# A nanobody against a Chloroflexota sugar phosphate isomerase/epimerase

The surface this nanobody covers centres on a helix of the target, a sugar phosphate isomerase/epimerase from a Chloroflexota bacterium. Beside that helix lie hydrophobic strand residues, a second helix rich in charged side chains, and several loops. The sequence used may be just one domain of the protein.

Target: MNKTRVALLGTFADLHTHAIQYDLDELTRVVSETQPDLLGVEIERDEFERGDLGRAPIEVREALVPLARRSDAVIVPIGAASPDELRAPQAGLRAPLTRALDAALQALLKLANDARRVNSTWVGHSCGLICHLEEHTCGPRGRQAWKNTNERMLANIIAMVERDPGTRILAAVQCRRKHWLEPKMRAMPEIELVNYWEL

Starting nanobody: QVQLVESGGGLVQAGGSLRLSCAASGFTFSNYVRWWYRQAPGKEREWVAAISSKGTETWYADSVKGRFTISRDNAKNTVYLQMNSLKPEDTAVYYCNVFVISRRSGYRDYWGQGTQVTVSA

The two are predicted to dock like this:
């Protein structure tokens, strides 16, 4: 049985534009050095086909799509994040708690400061714990949006895997999704899940 | 030519059931994920369900989970959507979809023409 090598590359959305080592230029360098055959990006299929990147995360719009267009990588739209994902409730004690958890996640990612550390197992477990707590403190609409997007993204990743065994696949996903996606991908016998630096 | 043809739509009262089918011709999609989407009037097209090539994995939008079941028959090149406990909010044109990815030809999306599902109160 030939397994397909897949790596998830955690990204930061707007945080990539802050004064941190893992900025848009560093993201571009990491992906360029990885040289994936397929590059999964967080955008909807119809938006990508129309060339409408306005709703895409900044790293997709300003780094990943431009990089892929000047390389041999094939971009695969894997679905767009919903603005409702993990949204804090409008009122009540859970609202400030959810916002505090989001701030804690951003602080953790700034402290990790480079692509390899951010994508490491220990930071992944820490991000996963914070995100798990957010799932329990956000409103039901935020939880539903989170699950719906993640399930759709997983289906798109599987679609890439079931195409060409031996293809090198890099899926750029917001780092908070890794704790949700990786266990499910590890359970799939056709996937060899590796770190992005091992792809 | 590659064609995806949906069937099985119609008018049904709330709480009722419908079974949609999508037969593919001109290409064999047994090695591809198959998808259902829907589009209500005045709204953007939204994802409903997906099924892996072997049918061992299924994924659902939360709004339909527990009520809809996706399945496939690869010998017939066909995917199905069993819709139970239908609500007026499920009223939409339902589309099946498959996309093909190749290092050489890139990403290609195939859509059916859609089948109308109308759920009356």
């Amino acid at each position: 049985m030939n397994k397909t090598r897949v790596a998830l590359l955690g990204t930061f959305a707007d945080l990539h534009t802050h004064a941190i080592q893992y900025d848009l230029d560093e993201l571009t360098r990491v992906v360029s050095e990885t040289q994936p055959d397929l590059l999964g990006v967080e955008i909807e299929r119809d938006e990508f086909e129309r060339g409408d990147l306005g709703r895409a995360p900044i790293e997709v719009r300003e780094a990943l799509v431009p990089l892929a267009r000047r390389s041999d990588a094939v971009i695969v739209p894997i679905g767009a994040a919903s603005p409702d994902e993990l949204r804090a409730p409008q009122a009540g004690l859970r609202a400030p708690l959810t916002r505090a958890l989001d701030a804690a996640l951003q602080a953790l990612l700034k402290l990790a400061n480079d692509a390899r550390r951010v994508n490491s197992t220990w930071v992944g477990h820490s991000c996963g714990l914070i995100c798990h707590l957010e799932e329990h403190t956000c409103g039901p609409r935020g939880r539903q949006a989170w699950k719906n997007t993640n399930e759709r993204m997983l289906a798109n990743i599987i679609a890439m895997v079931e195409r060409d065994p031996g293809t090198r696949i890099l899926a750029a996903v917001q780092c908070r999704r890794k704790h949700w996606l990786e266990p499910k991908m590890r359970a799939m016998p056709e996937i060899e899940l590796v770190n992005y630096w091992e792809l | 030519q590659v064609q995806l043809v949906e069937s099985g739509g119609g008018l049904v009262q709330a709480g009722g059931s419908l079974r949609l089918s999508c037969a593919a011709s001109g290409f064999t999609f047994s090695n591809y994920v198959r998808w259902w989407y829907r589009q209500a009037p005045g709204k953007e097209r939204e994802w409903v369900a997906a099924i892996s090539s072997k049918g061992t994995e299924t994924w659902y939008a939360d709004s339909v989970k527990g009520r809809f079941t996706i399945s496939r028959d690869n010998a017939k090149n066909t995917v199905y959507l069993q819709m139970n406990s239908l609500k007026p909010e499920d009223t939409a044109v339902y589309y099946c979809n498959v996309f093909v990815i190749s290092r050489r030809s890139g990403y290609r999306d195939y859509w059916g023409q859609g089948t109308q599902v109308t759920v009356s109160a």

All structures and binding effects described here are inferred by computation, not observed. Numbering runs sequentially along each chain and follows no antibody scheme.

At the start, the binder's W35, W47 and W59 lie along the target helix that carries E151 to E162. CDR1 and CDR2 meet its far end, while CDR3 stretches between the target's R45 and D37. Each variant is made from the best design so far, the parent, and compared with it.

## CDR1 and CDR3 across the helices and strands

V33P changes a CDR1 valine that rests against the target's I158 and A159. The variant comes out far behind in the prediction, with no reliable binding pose. Proline removes a backbone NH and restricts the chain, which may distort this close fit to the helix. The parent keeps V33.

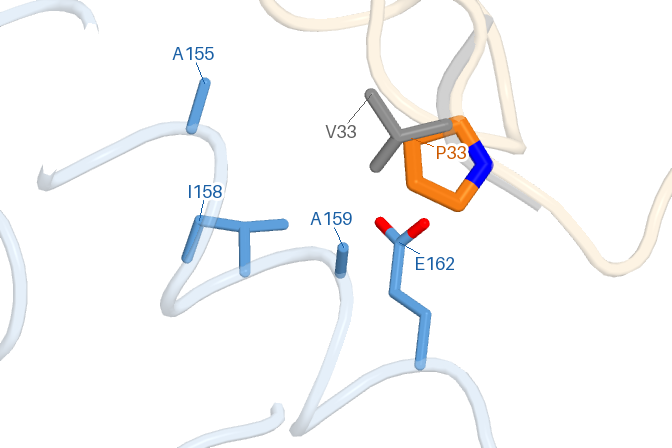
V33P laid onto the parent's pose near the target's A155, I158, A159 and E162, with the old side chain gray, the new one orange and target residues blue. Only one of the repeated predictions is pictured each time, with dashes for its possible hydrogen bonds; some don't hold up in repeat predictions, and the text doesn't count them.

D109L replaces a CDR3 aspartate that forms a salt bridge with the target's R45 but also sits near the like charge of its E49. The edit is predicted to impair binding severely, and no convincing complex emerges. Leucine probably suits this charged spot poorly, as it adds bulk and offers neither neighbour a polar partner.

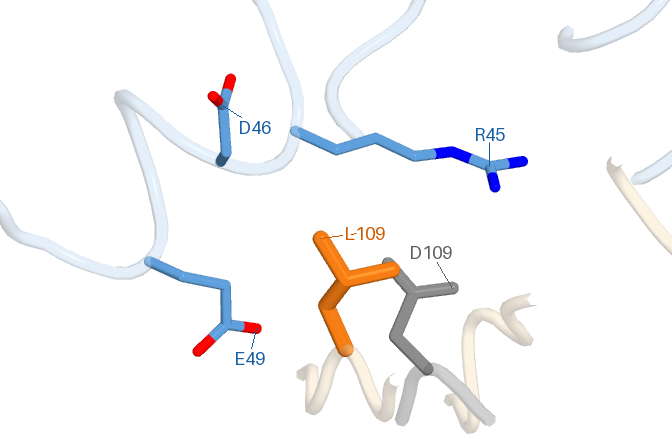
D109L beside the target's R45, D46 and E49.

F99V, I101M and R103K alter CDR3 together. In the parent, F99 lies against the target's R45 and V76. I101 nestles among the target's L38, V76, A159 and M160, and its backbone hydrogen-bonds to R163. The binder's R103 pairs with target D37 and hydrogen-bonds to T167. This variant falls far behind in the prediction and cannot be placed with confidence. Each edit keeps the broad chemical class but changes shape or reach, and any of them could be responsible.

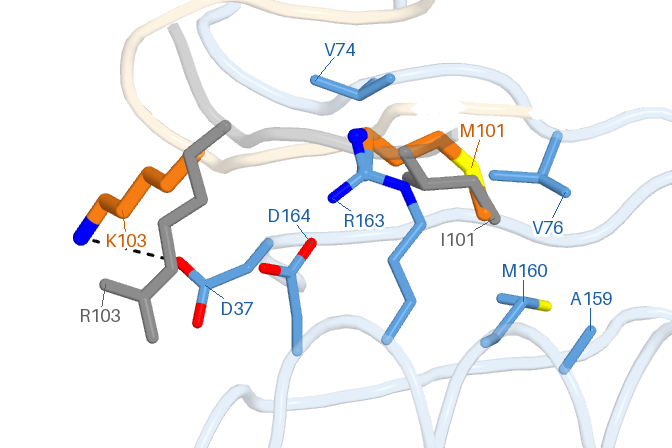
I101M and R103K among the target's D37, V76, A159, M160, R163 and D164.

The next variant combines Y32L, V100D and R103N. Y32 lies against the target's R163 and hydrogen-bonds to it, V100 only grazes that arginine, and R103 makes the salt bridge to target D37. Predicted binding is greatly impaired, leaving no dependable pose. Asparagine cannot supply the positive charge and leucine lacks the hydroxyl, though the effects of these edits cannot be separated from that of the added aspartate.

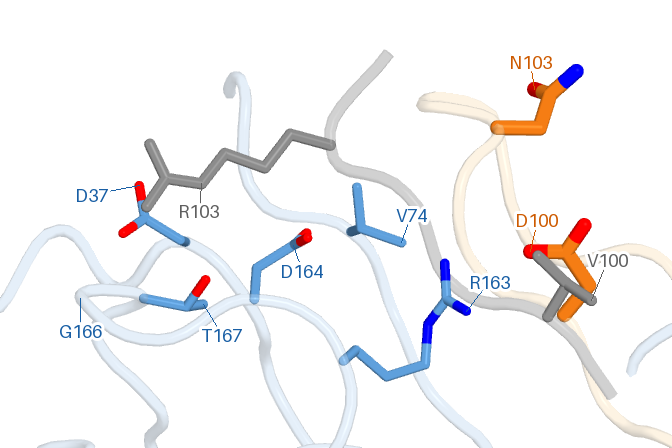
R103N and V100D laid onto the parent's pose near the target's D37, R163, D164 and T167.

Y32S, I101Y and D109E change, respectively, the ring against the target's R163, the isoleucine in its hydrophobic patch, and the aspartate paired with its R45. Together they come out far behind in the prediction, without a well-defined complex. Tyrosine may be too large for the patch, serine too short to cover the arginine, or glutamate too close to target E49.

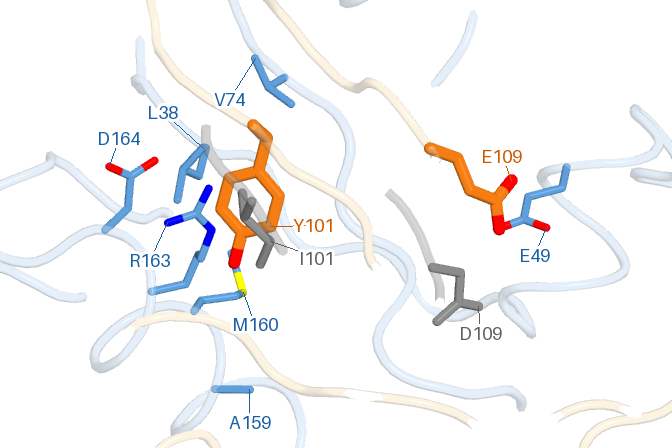
I101Y and D109E with the target's L38, E49, A159, M160 and R163.

D109Y is a single edit at the aspartate between the target's R45 and E49. It is predicted to impair binding heavily, and the nanobody finds no settled position. As with leucine, the salt bridge is given up for a larger side chain, which this parent may be unable to accommodate.

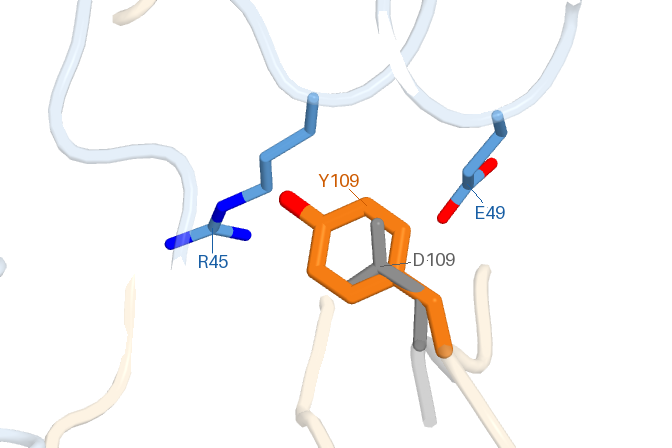
D109Y laid onto the parent's pose beside the target's R45 and E49.

Y107G removes a CDR3 ring that lies against the target's E49 and P77 and hydrogen-bonds to E49. The prediction puts this variant far behind, with no trustworthy pose. Glycine likely costs both the packing surface and some of the loop's rigidity.

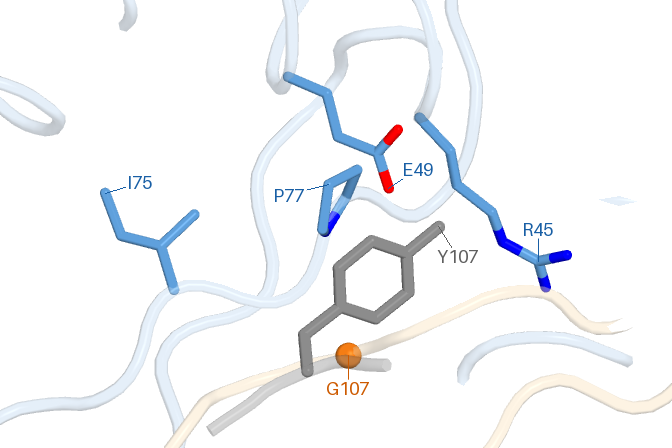
Y107G near the target's R45, E49, I75 and P77.

V33R returns to the valine on the target's I158 and A159. Binding is predicted to be badly impaired, and the placement is again uncertain. A long, charged side chain probably cannot fit this snug hydrophobic contact. Along with the proline result, this suggests the position needs both a compact side chain and an ordinary backbone. The starting design remains the parent.

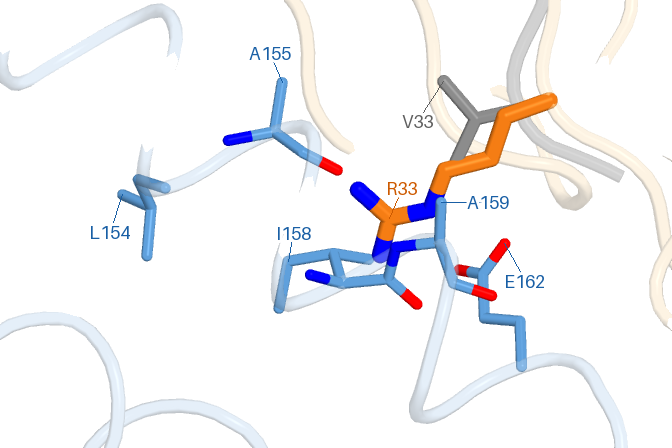
V33R laid onto the parent's pose against the target's L154, A155, I158, A159 and E162.

## The helix end and the neighbouring loops

S53D changes a CDR2 serine that hydrogen-bonds to the target's E162 through both backbone and side chain. The variant lands far behind in the prediction and is set aside. The aspartate does form a salt bridge with the target's R163, but the E162 bonds disappear, as does the bond from the binder's I101 backbone to R163. The likely problem is that an acid now occupies the place of a hydrogen-bond donor facing a glutamate.

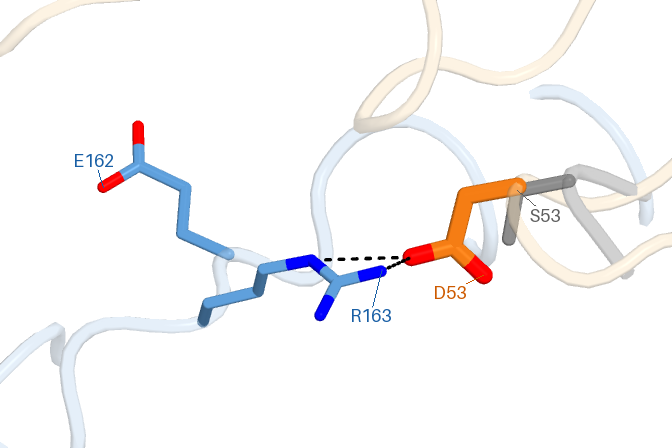
S53D beside the target's E162 and R163.

V100I enlarges the CDR3 residue that only brushes the target's R163. This edit is predicted to improve binding, and the variant becomes the parent. Isoleucine makes the same marginal contact. Elsewhere, the binder's V33 loses its packing on target I158, and Y107 loses its contacts with target E49. The contacts do not explain the gain, though an effect on loop conformation is possible.

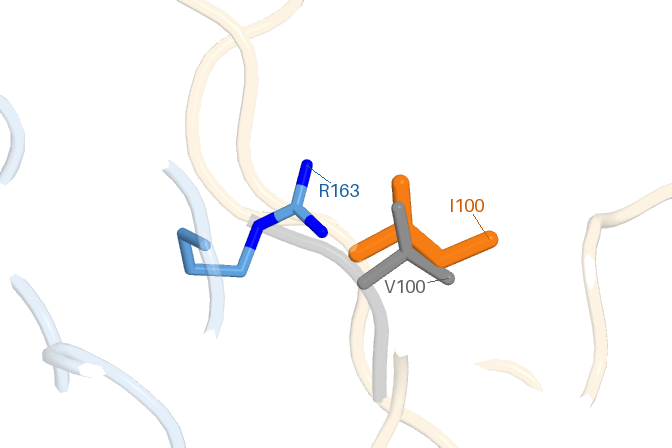
V100I next to the target's R163.

E57Y replaces a CDR2 glutamate that has no persistent contact with the target. It comes out ahead in the prediction and is carried forward with V100I. The tyrosine lies against the target's M188 and E190 and hydrogen-bonds to E190. It probably helps by extending the interface onto this loop while removing a negative charge from an acidic neighbourhood.

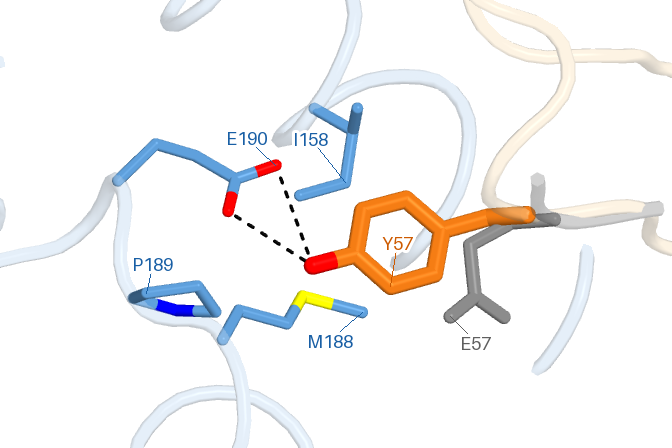
E57Y near the target's I158, M188, P189 and E190.

Y57R exchanges that ring, with its packing on the target's M188 and E190, for a positive charge. The edit is predicted to impair binding sharply, so tyrosine stays. Arginine still touches M188 and makes a salt bridge with E190, but it no longer packs on E190, and the binder's Y32 loses its hydrogen bond to target R163. A rigid aromatic face seems more valuable here than an exposed ion pair, which must compete with water.

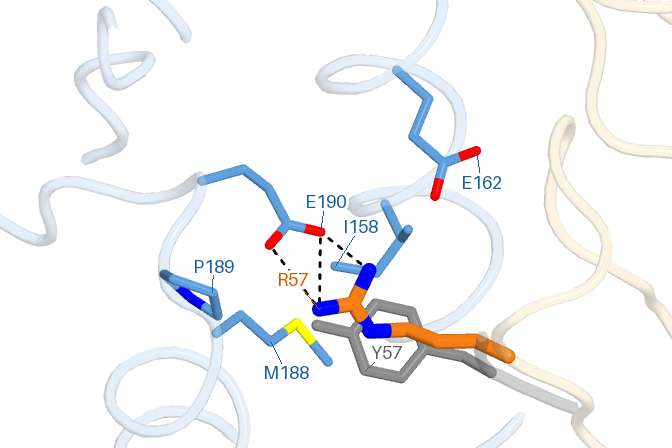
Y57R with the target's I158, E162, M188, P189 and E190.

## CDR3 beside the target's R45 and E49

N31G, F99P and D109N arrive together. N31, in CDR1, skims the target's E162 and R163. F99 in this parent rests on the target's R45, V76 and A159, and D109 still pairs with R45 close to E49. The combination comes out ahead in the prediction, and all three edits enter the parent.

G31 remains peripheral and P99 only grazes the target's R45, while N109 packs against target E49 and hydrogen-bonds to it. The binder's Y37 gains a hydrogen bond to target R45, W59 gains packing on E151, and I101 on A159. Unlike leucine or tyrosine, asparagine removes the repulsion from E49 while keeping the size of aspartate, and the smaller residue at 99 may let the interface resettle. No single edit can be credited.

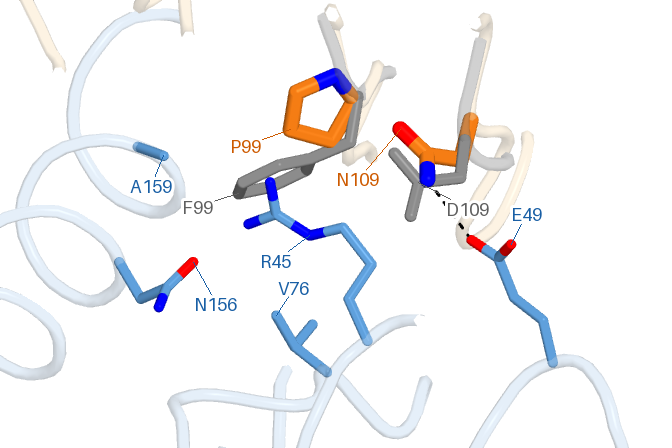
D109N and F99P near the target's R45, E49, V76, N156 and A159.

P99A replaces the proline and its slight touch on the target's R45. Predicted binding is essentially unchanged, and the parent retains proline. Alanine makes no lasting target contact, while the binder's Y107 picks up packing on target V76. Neither a large side chain nor proline's rigidity appears necessary here in this background.

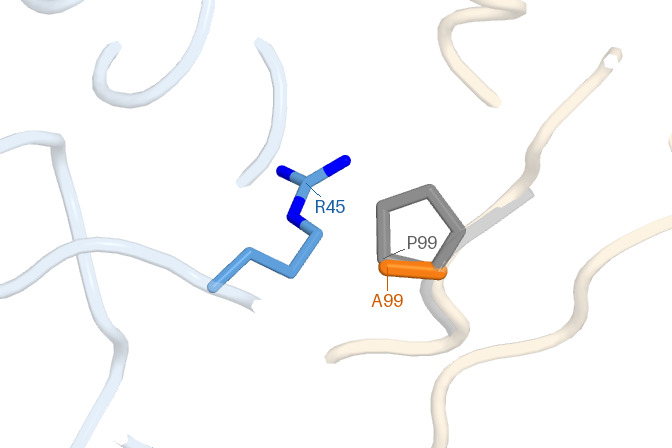
P99A beside the target's R45.

N109A removes the amide that hydrogen-bonds to the target's E49. The variant comes out about level in the prediction, so asparagine is kept. Alanine hardly reaches E49, and the binder's D62 loses a backbone hydrogen bond to target N148. The amide's bond therefore seems dispensable. The earlier losses with leucine and tyrosine may reflect their bulk, or their different parent, which still had F99.

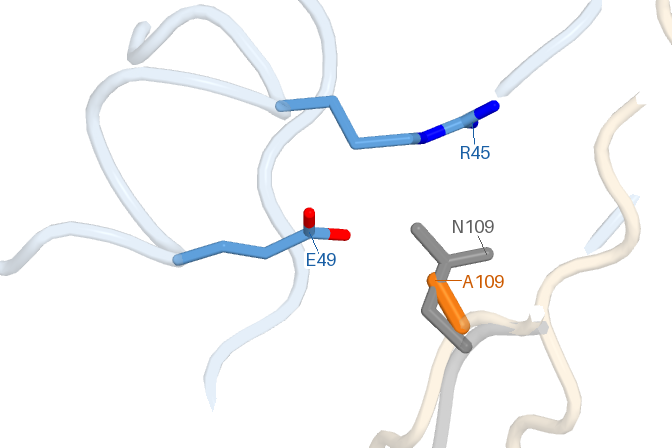
N109A between the target's R45 and E49.

## The whole interface

The best design carries N31G, E57Y, F99P, V100I and D109N. It comes out far ahead of the start in the prediction, with a confidently modelled interface.

Final nanobody: QVQLVESGGGLVQAGGSLRLSCAASGFTFSGYVRWWYRQAPGKEREWVAAISSKGTYTWYADSVKGRFTISRDNAKNTVYLQMNSLKPEDTAVYYCNVPIISRRSGYRNYWGQGTQVTVSA

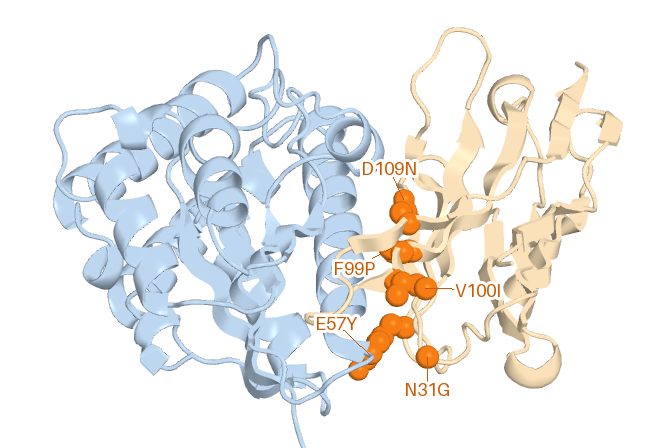
The final complex, with the target pale blue, the binder pale orange and side chains that differ from the start as orange spheres.

Along the target's central helix, the predictions favor the binder's compact V33 on I158 and A159, flanked by W35, W47 and W59, although the tryptophans were never edited. They also favor serine at binder position 53 facing target E162, and tyrosine at 57 against target M188 and E190.

In CDR3, the modelled interface rests on I101 in the target's hydrophobic patch, R103 paired with target D37 and D164, and the Y107 ring on target F48 and P77. Of these, only Y107 was edited alone. Isoleucine is favored over valine at binder position 100, and small, uncharged residues serve at 99 and 109 in the final background, where the binder's Y37, N97 and W111 engage the target's R45 and E49.

The predictions argue against proline or arginine at binder position 33, aspartate at 53, arginine at 57, glycine at 107 and bulky residues at 109. On this surface they favor a close fit and well-placed hydrogen bonds over a new salt bridge gained at their expense.